# Reading a nanobody interface, one side chain at a time

The target is the molybdopterin synthase sulfur carrier subunit from a Gemmatimonadota bacterium, and the binder is a nanobody (VHH).

Target sequence: MSLRVQTLLFAAYRDLAGTGSVEVDLRDGATVADLVSALRSRGGGFARLPEQPAVAVNHRYARPDRPLSAGDEVALIPPVAGG

Starting nanobody: QVQLQESGGGLVQAGGSLRLSCAASGNIRSFLIMGWYRQAPGKEREFVAAIYGETDTIYADSVKGRFTISRDNAKNTVYLQMNSLKPEDTAVYYCASFLRGYWGQGTQVTVSS

The predicted pose of the binder on its target:
Amino acid sequence: MSLRVQTLLFAAYRDLAGTGSVEVDLRDGATVADLVSALRSRGGGFARLPEQPAVAVNHRYARPDRPLSAGDEVALIPPVAGG
Amino acid sequence: QVQLQESGGGLVQAGGSLRLSCAASGNIRSFLIMGWYRQAPGKEREFVAAIYGETDTIYADSVKGRFTISRDNAKNTVYLQMNSLKPEDTAVYYCASFLRGYWGQGTQVTVSS
């Protein structure tokens, strides 16, 4: 059993990953933290994503332990620009 | 409280162009991420495009190269320029603010063959 979520990657995270959007397959009951782990496990630029980025689910900030559902839209929100 | 208002929808022939606008009643500067979604009859709402900050954009694969999102903070407005329109682009288009949960009422785009 799995669920598929669309994940949006903005700015520096898009640049690291090489894409602004990716579909991620997860087990039923997977959380935001599990999604981040799955992304980082893709290797390459994905492995350079932070372990605990700010994450929104369906346009609302979410905690790492929030469970995901099929059809959820996830976004990794980098810090405001600047250096 | 913020209101988002879309405009610019209408009927257009395939291959044509439309420009949608999304006017915000509040200061759009506080909205780090703005986006466009669309919903065709009988289908789930789908992501179209988003802009992070002023210039950083991402697009759904189905619209890449044809649509361009932009924003004008001085006018409190987000735009979606839609070129090379196809009948499959027919939908109600919604403007949304990420992280604040605001959505517009939608504007109908109909692309005839």

None of these nanobodies has been made or assayed; every structure and outcome is a computed prediction. Residues are numbered sequentially along each chain, without an antibody numbering scheme.

The starting design meets the target with all three CDRs and part of its framework. In CDR1, L32 rests on target V80, and I33 on target F10 and I77. From CDR2, A50, Y52 and I58 gather around that same F10, while D56 forms a salt bridge with target R14. In CDR3, F98 spans target L8, F10 and H59, and L99 reaches target Y61 and I77. Framework residues F47 and W103 touch target L8 and H59, respectively, and Y37 hydrogen-bonds to target H59 and E73.

Each variant is built on, and compared with, the best design so far, called the parent.

## 1. L32->G

The CDR1 replacement L32->G scores far below the parent. Leucine lies against target V80, and with glycine the complex cannot be modelled reliably. Glycine removes that nonpolar contact and allows the backbone more freedom, either of which could unsettle the loop.

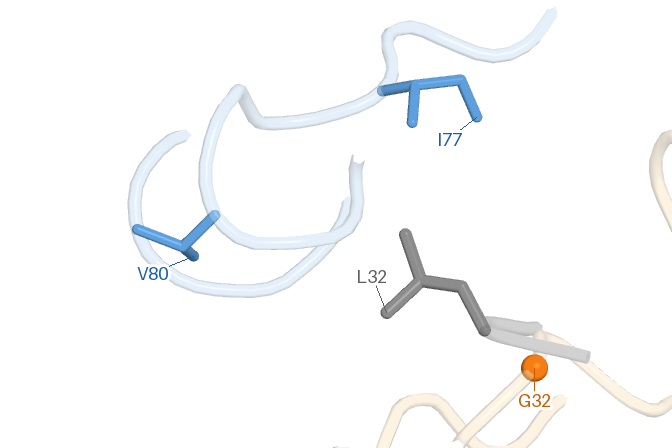
L32->G near target I77 and V80, with the old side chain in gray, the new one in orange and target residues in blue. Each close-up shows one of several predicted models, with close polar atoms joined by dashes; the text counts only contacts that most of the models share.

## 2. I33->L + Y52->L

Together, I33->L + Y52->L score far below the parent. I33 touches target F10 and I77, while Y52 covers target F10, A11 and P78 and hydrogen-bonds to the backbone of P78 and P79. The variant has no dependable placement on the target. Leucine keeps both sites hydrophobic, so shape may matter, but the two effects cannot be separated.

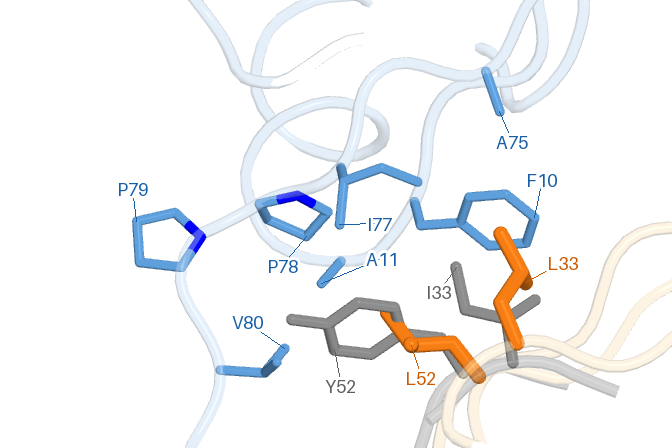
I33->L + Y52->L beside target F10, A11, I77 and P78.

## 3. T57->S

T57->S, in CDR2, scores above the parent. Both residues hydrogen-bond to target R14 through their backbone, so the contacts at this position do not explain the gain. Dropping threonine's methyl group may let the loop settle more comfortably. S57 is carried forward in the new parent.

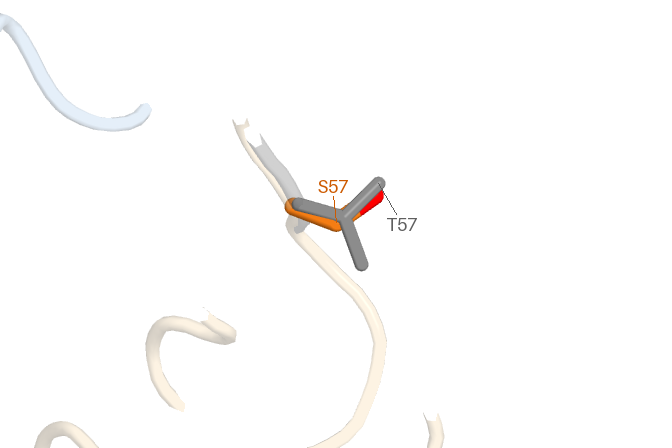
T57->S, with no target residue close enough to be drawn.

## 4. D56->P

With D56->P, the design scores about level with the parent. Aspartate touches target A11 and forms the salt bridge with R14, which proline only grazes. The binder also loses S57's bond to R14, Y52's bond to target P79 and L32's contact with target V80.

In exchange, Y52 reaches target I77 and V80, and binder T55 meets target A11. These gains may offset the losses, making the salt bridge look dispensable. The parent keeps D56.

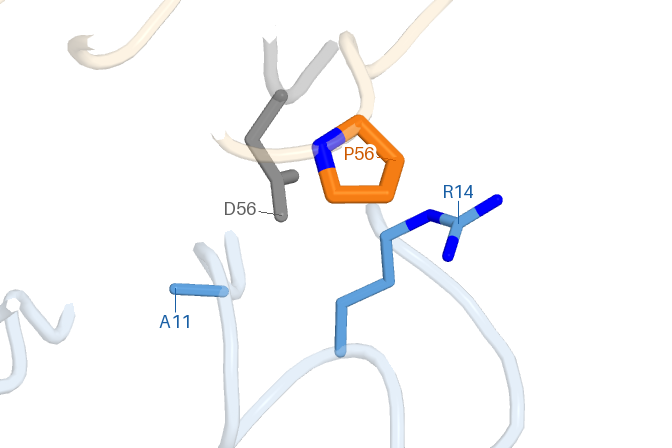
D56->P next to target A11 and R14.

## 5. F98->S

F98->S in CDR3 scores far below the parent. The phenyl ring touches target L8, F10 and H59, whereas the serine variant yields no trustworthy arrangement of the two proteins. A small polar side chain probably leaves this largely nonpolar space poorly filled.

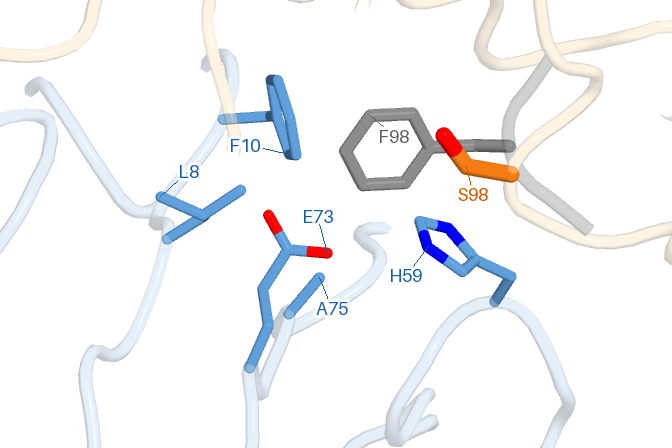
F98->S among target L8, F10, H59, E73 and A75.

## 6. Y52->W

Putting in tryptophan, Y52->W, scores below the parent. The new ring still covers target F10, A11 and P78, but the hydrogen bonds to the backbone of P78 and P79 disappear. That loss may contribute, or the larger double ring may simply fit less well. Either way, extra bulk reaches no additional target residue.

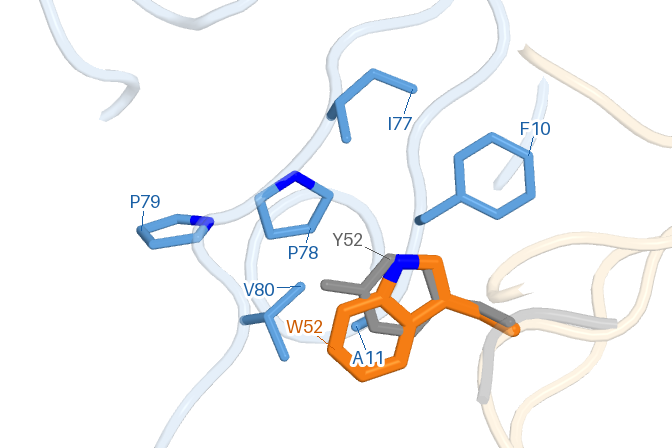
Y52->W alongside target F10, A11, P78 and P79.

## 7. S97->Y + F98->N

The CDR3 pair S97->Y + F98->N scores far below the parent. S97 only brushes target H59, while F98 lies against target L8, F10 and H59. After the change, the binding mode is too uncertain to read. A polar residue at 98 echoes variant 5, although the bulky tyrosine could also be responsible.

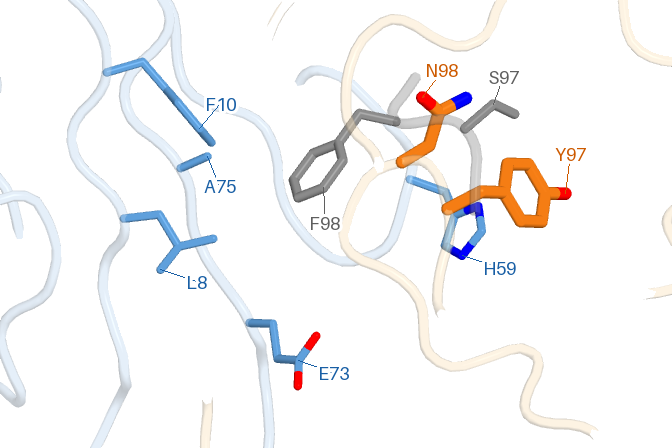
S97->Y + F98->N near target L8, F10 and H59.

## 8. A96->E

A96->E, at the base of CDR3, scores below the parent. Alanine has little contact with target H59; glutamate presses against it and makes a hydrogen bond. Binder F98 also gains target A75, but L99 loses its backbone-to-backbone bond with H59. The longer, charged side chain may disturb how the loop sits, outweighing its new bond.

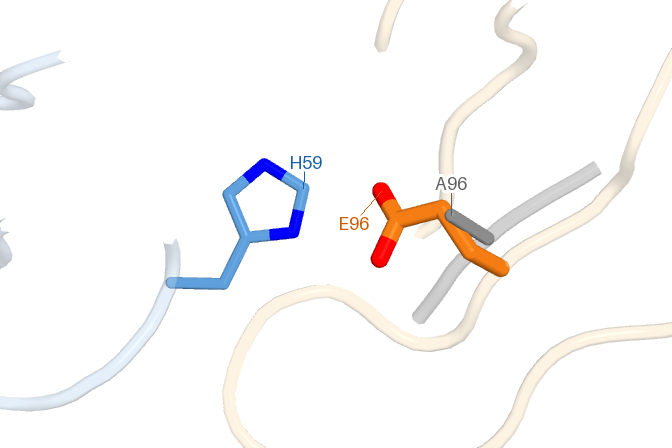
A96->E beside target H59.

## 9. I58->T + F98->Y

Combining I58->T + F98->Y scores far below the parent. In this parent, I58 touches target L8, F10, R14 and G20. Threonine keeps F10 and G20 and hydrogen-bonds to the backbone of target L9. At 98, tyrosine keeps target H59, gives up L8 and F10, touches A75 and hydrogen-bonds to E73.

Both residues gain a polar bond and let go of target L8. That looks like a poor exchange, though neither replacement can be blamed individually.

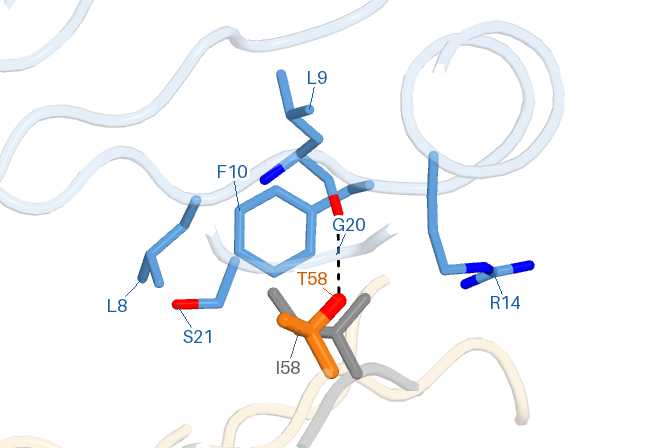
I58->T, one of the two replacements, with target L8, L9, F10, R14 and G20.

## 10. G101->S

The small CDR3 replacement G101->S scores below the parent. Glycine has no consistent contact with the target. Serine hydrogen-bonds to the backbone of target H59, and binder S97 gains a backbone bond to that histidine too. These contacts do not account for the drop; perhaps the loop prefers a conformation that comes more easily to glycine.

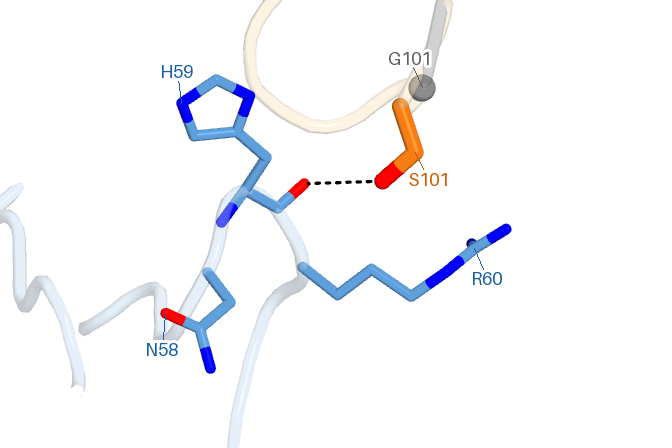
G101->S near target N58, H59 and R60.

## 11. A50->L

A50->L scores roughly the same as the parent. Both side chains touch target F10 from CDR2, but with leucine present, binder F98 leaves target L8 and F10 and meets A75. The added bulk seems to redistribute the packing without improving it. A50 stays.

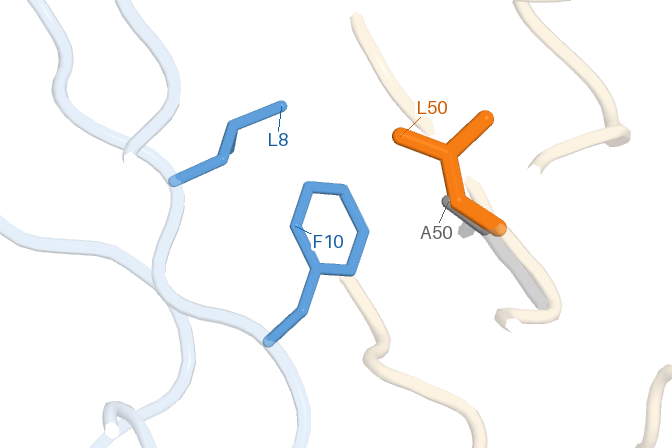
A50->L facing target L8 and F10.

## 12. Y52->A

Trimming the side chain with Y52->A scores far below the parent. Alanine retains target F10 but loses A11, P78 and both hydrogen bonds. Binder D56 picks up a bond to the backbone of target A11, which is not enough to compensate. A methyl group appears too small to bridge the two target loops that the ring spans.

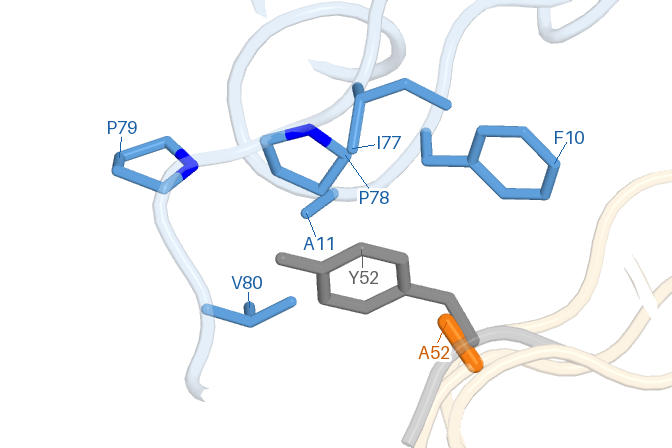
Y52->A near target F10, A11, P78 and P79.

## 13. I58->M

I58->M scores far below the parent. Methionine keeps target L8, F10 and G20 but loses R14, and neighboring binder S57 loses its backbone bond to that arginine. Both side chains are hydrophobic, so the stiffer, branched shape of isoleucine may be what holds this part of CDR2 in position.

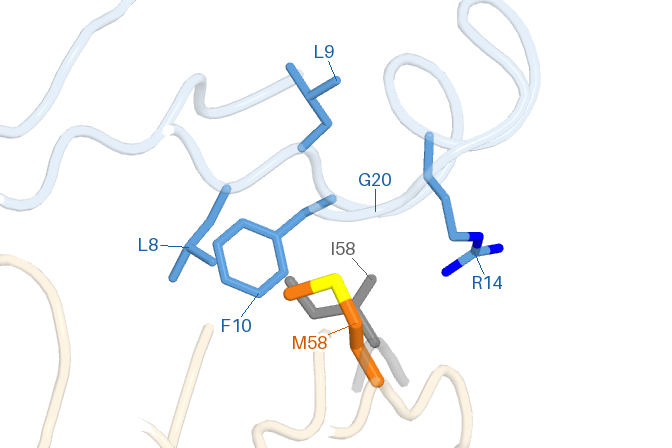
I58->M surrounded by target L8, F10, R14 and G20.

## 14. L99->E

Introducing a charge with L99->E scores far below the parent. Here the parent's leucine rests on target Y61 and makes a backbone bond with H59. The glutamate variant gives no credible model of the complex. A carboxylate is costly to strip of water and probably suits this aromatic surface poorly.

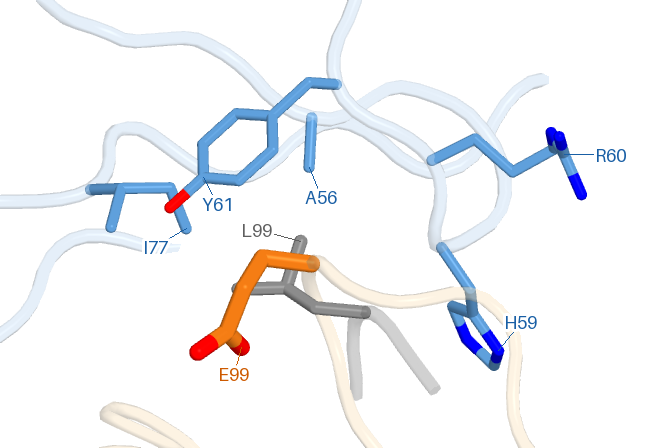
L99->E near target H59, R60, Y61 and I77.

## 15. Y52->F + F98->I

The double replacement Y52->F + F98->I scores above the parent. F52 keeps the ring contacts with target F10, A11 and P78, without tyrosine's hydrogen bonds. I98 touches only target H59, giving up L8 and F10, and binder D56 gains a bond to the backbone of target A11.

The mostly reduced contacts do not explain the improvement, and neither replacement can claim it alone. Still, the tyrosine hydroxyl at 52 and the ring at 98 are both dispensable in this combination, which suggests that tryptophan's problem at 52 is its fit. F52 and I98 join S57 in the new parent.

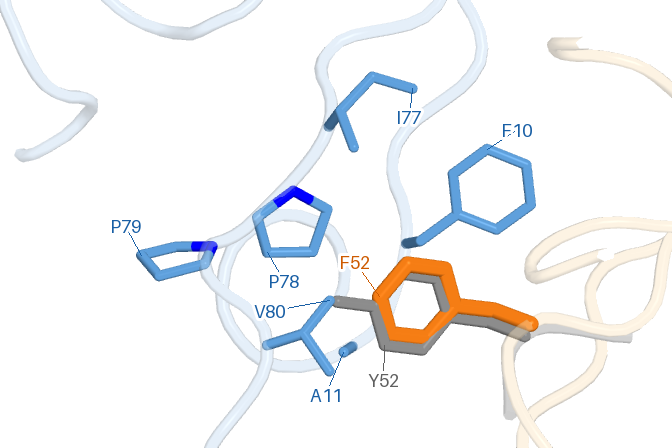
Y52->F, one of the two replacements, with target F10, A11, P78 and P79.

## 16. L99->I

L99->I scores on a par with the parent. Leucine now contacts target Y61 and I77, and isoleucine does the same, while binder S97 gains a backbone bond to target H59. The site seems to accept either branched hydrocarbon of this size. The parent retains L99.

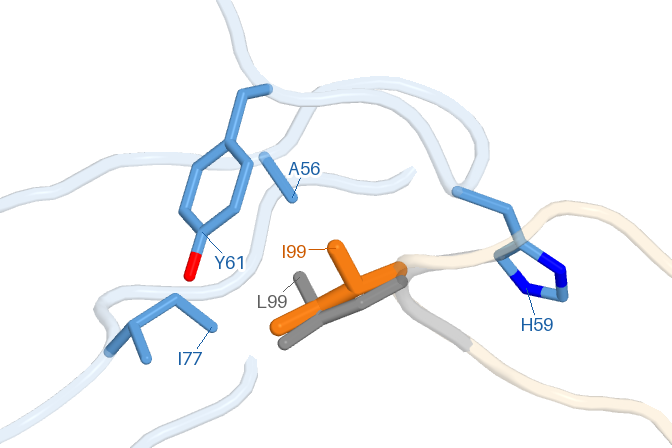
L99->I next to target H59, Y61 and I77.

## 17. I58->V + G101->D

Paired, I58->V + G101->D score far below the parent. Valine, one carbon shorter than isoleucine, holds target F10 and G20 but loses L8 and R14. Aspartate turns glycine's glancing contact with target H59 into a firm one and forms a salt bridge with R60. Both positions have already proved sensitive to single replacements, so either could be responsible.

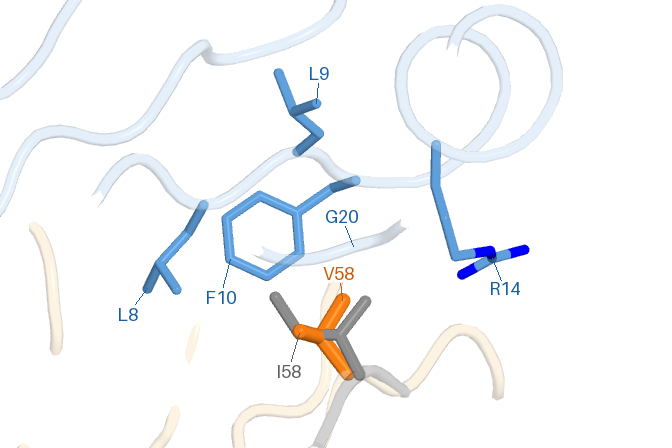
I58->V, one of the two replacements, with target L8, F10, R14 and G20.

## 18. L99->R

With L99->R, the variant scores far below the parent. Arginine preserves the contacts with target Y61 and I77 and adds hydrogen bonds to Y61 and the backbone of target G83. Binder I33 also reaches I77. The extra contacts do not explain the result, but placing a long, charged side chain on a nonpolar patch may cost more than they return.

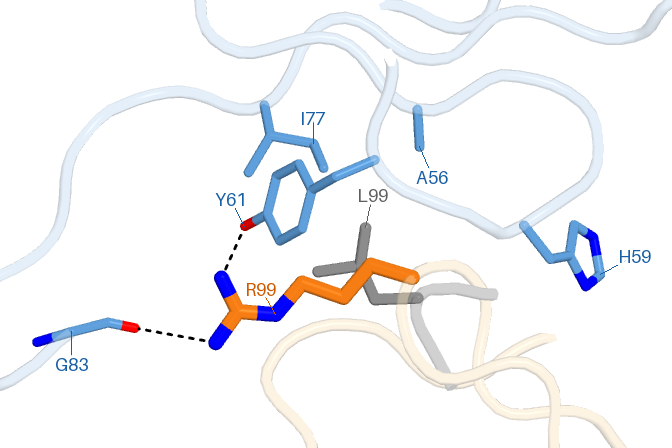
L99->R with target Y61, I77 and G83.

## 19. F52->M + L99->M

Two methionines, F52->M + L99->M, score far below the parent. M52 keeps target F10 and P78 and trades A11 for V80. M99 keeps target Y61 and I77, adding target A56 and a backbone bond with H59. Flexible chains may fit less precisely than the ring and branched group they replace, though their individual effects are unknown.

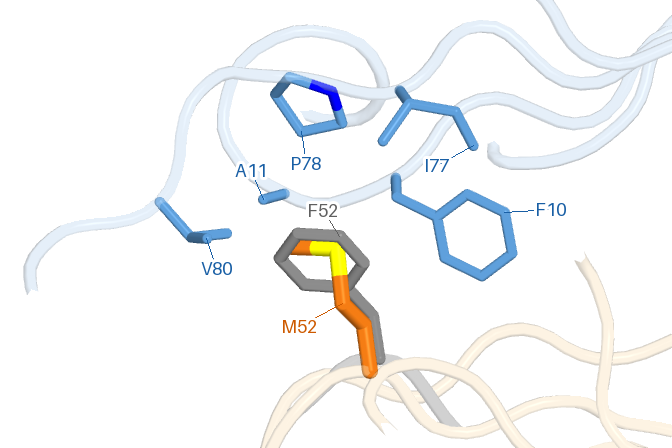
F52->M, one of the two replacements, near target F10, A11, P78 and V80.

## What this target wants from a binder

The best design is variant 15, which carries Y52->F + T57->S + F98->I. It scores above the starting nanobody, and its interface is predicted with confidence.

Final nanobody: QVQLQESGGGLVQAGGSLRLSCAASGNIRSFLIMGWYRQAPGKEREFVAAIFGETDSIYADSVKGRFTISRDNAKNTVYLQMNSLKPEDTAVYYCASILRGYWGQGTQVTVSS

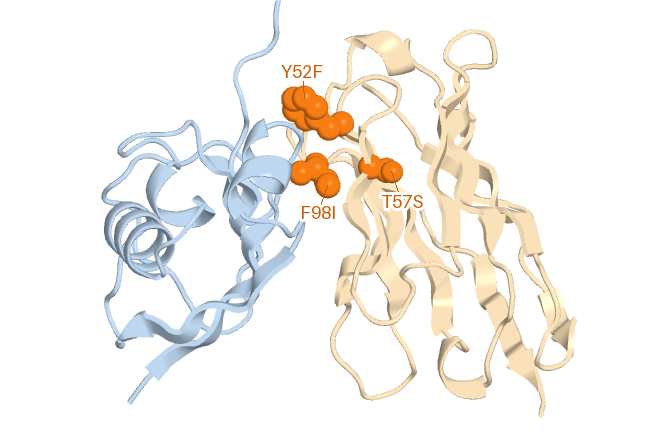
The final complex, with the target in pale blue, the binder in pale orange and the side chains that differ from the start as orange spheres.

The predictions favor closely fitted nonpolar side chains around target F10, supplied by binder I33, A50, F52 and I58. Position 52 does best with a single aromatic ring spanning target F10, A11 and P78. Position 58 favors isoleucine, which reaches from target L8 to R14. Serine is preferred to threonine at 57, while the salt bridge from binder D56 looks negotiable.

Elsewhere, the models favor keeping binder L32 against target V80, and leucine or isoleucine at 99 against target Y61 and I77. Position 98 appears to need a sizeable hydrophobic residue beside target H59, with isoleucine tested only alongside F52. Framework Y37, F47 and W103 remain in the interface, but no variant probes them.

The predictions argue against stripping the side chain at 32 or 52, a small polar residue at 98, either charge at 99, and replacing the small A96 and G101 with polar groups. Added hydrogen bonds and salt bridges repeatedly accompany lower-scoring designs, so predicted binding to this target seems to depend more on shape than on extra polar contacts.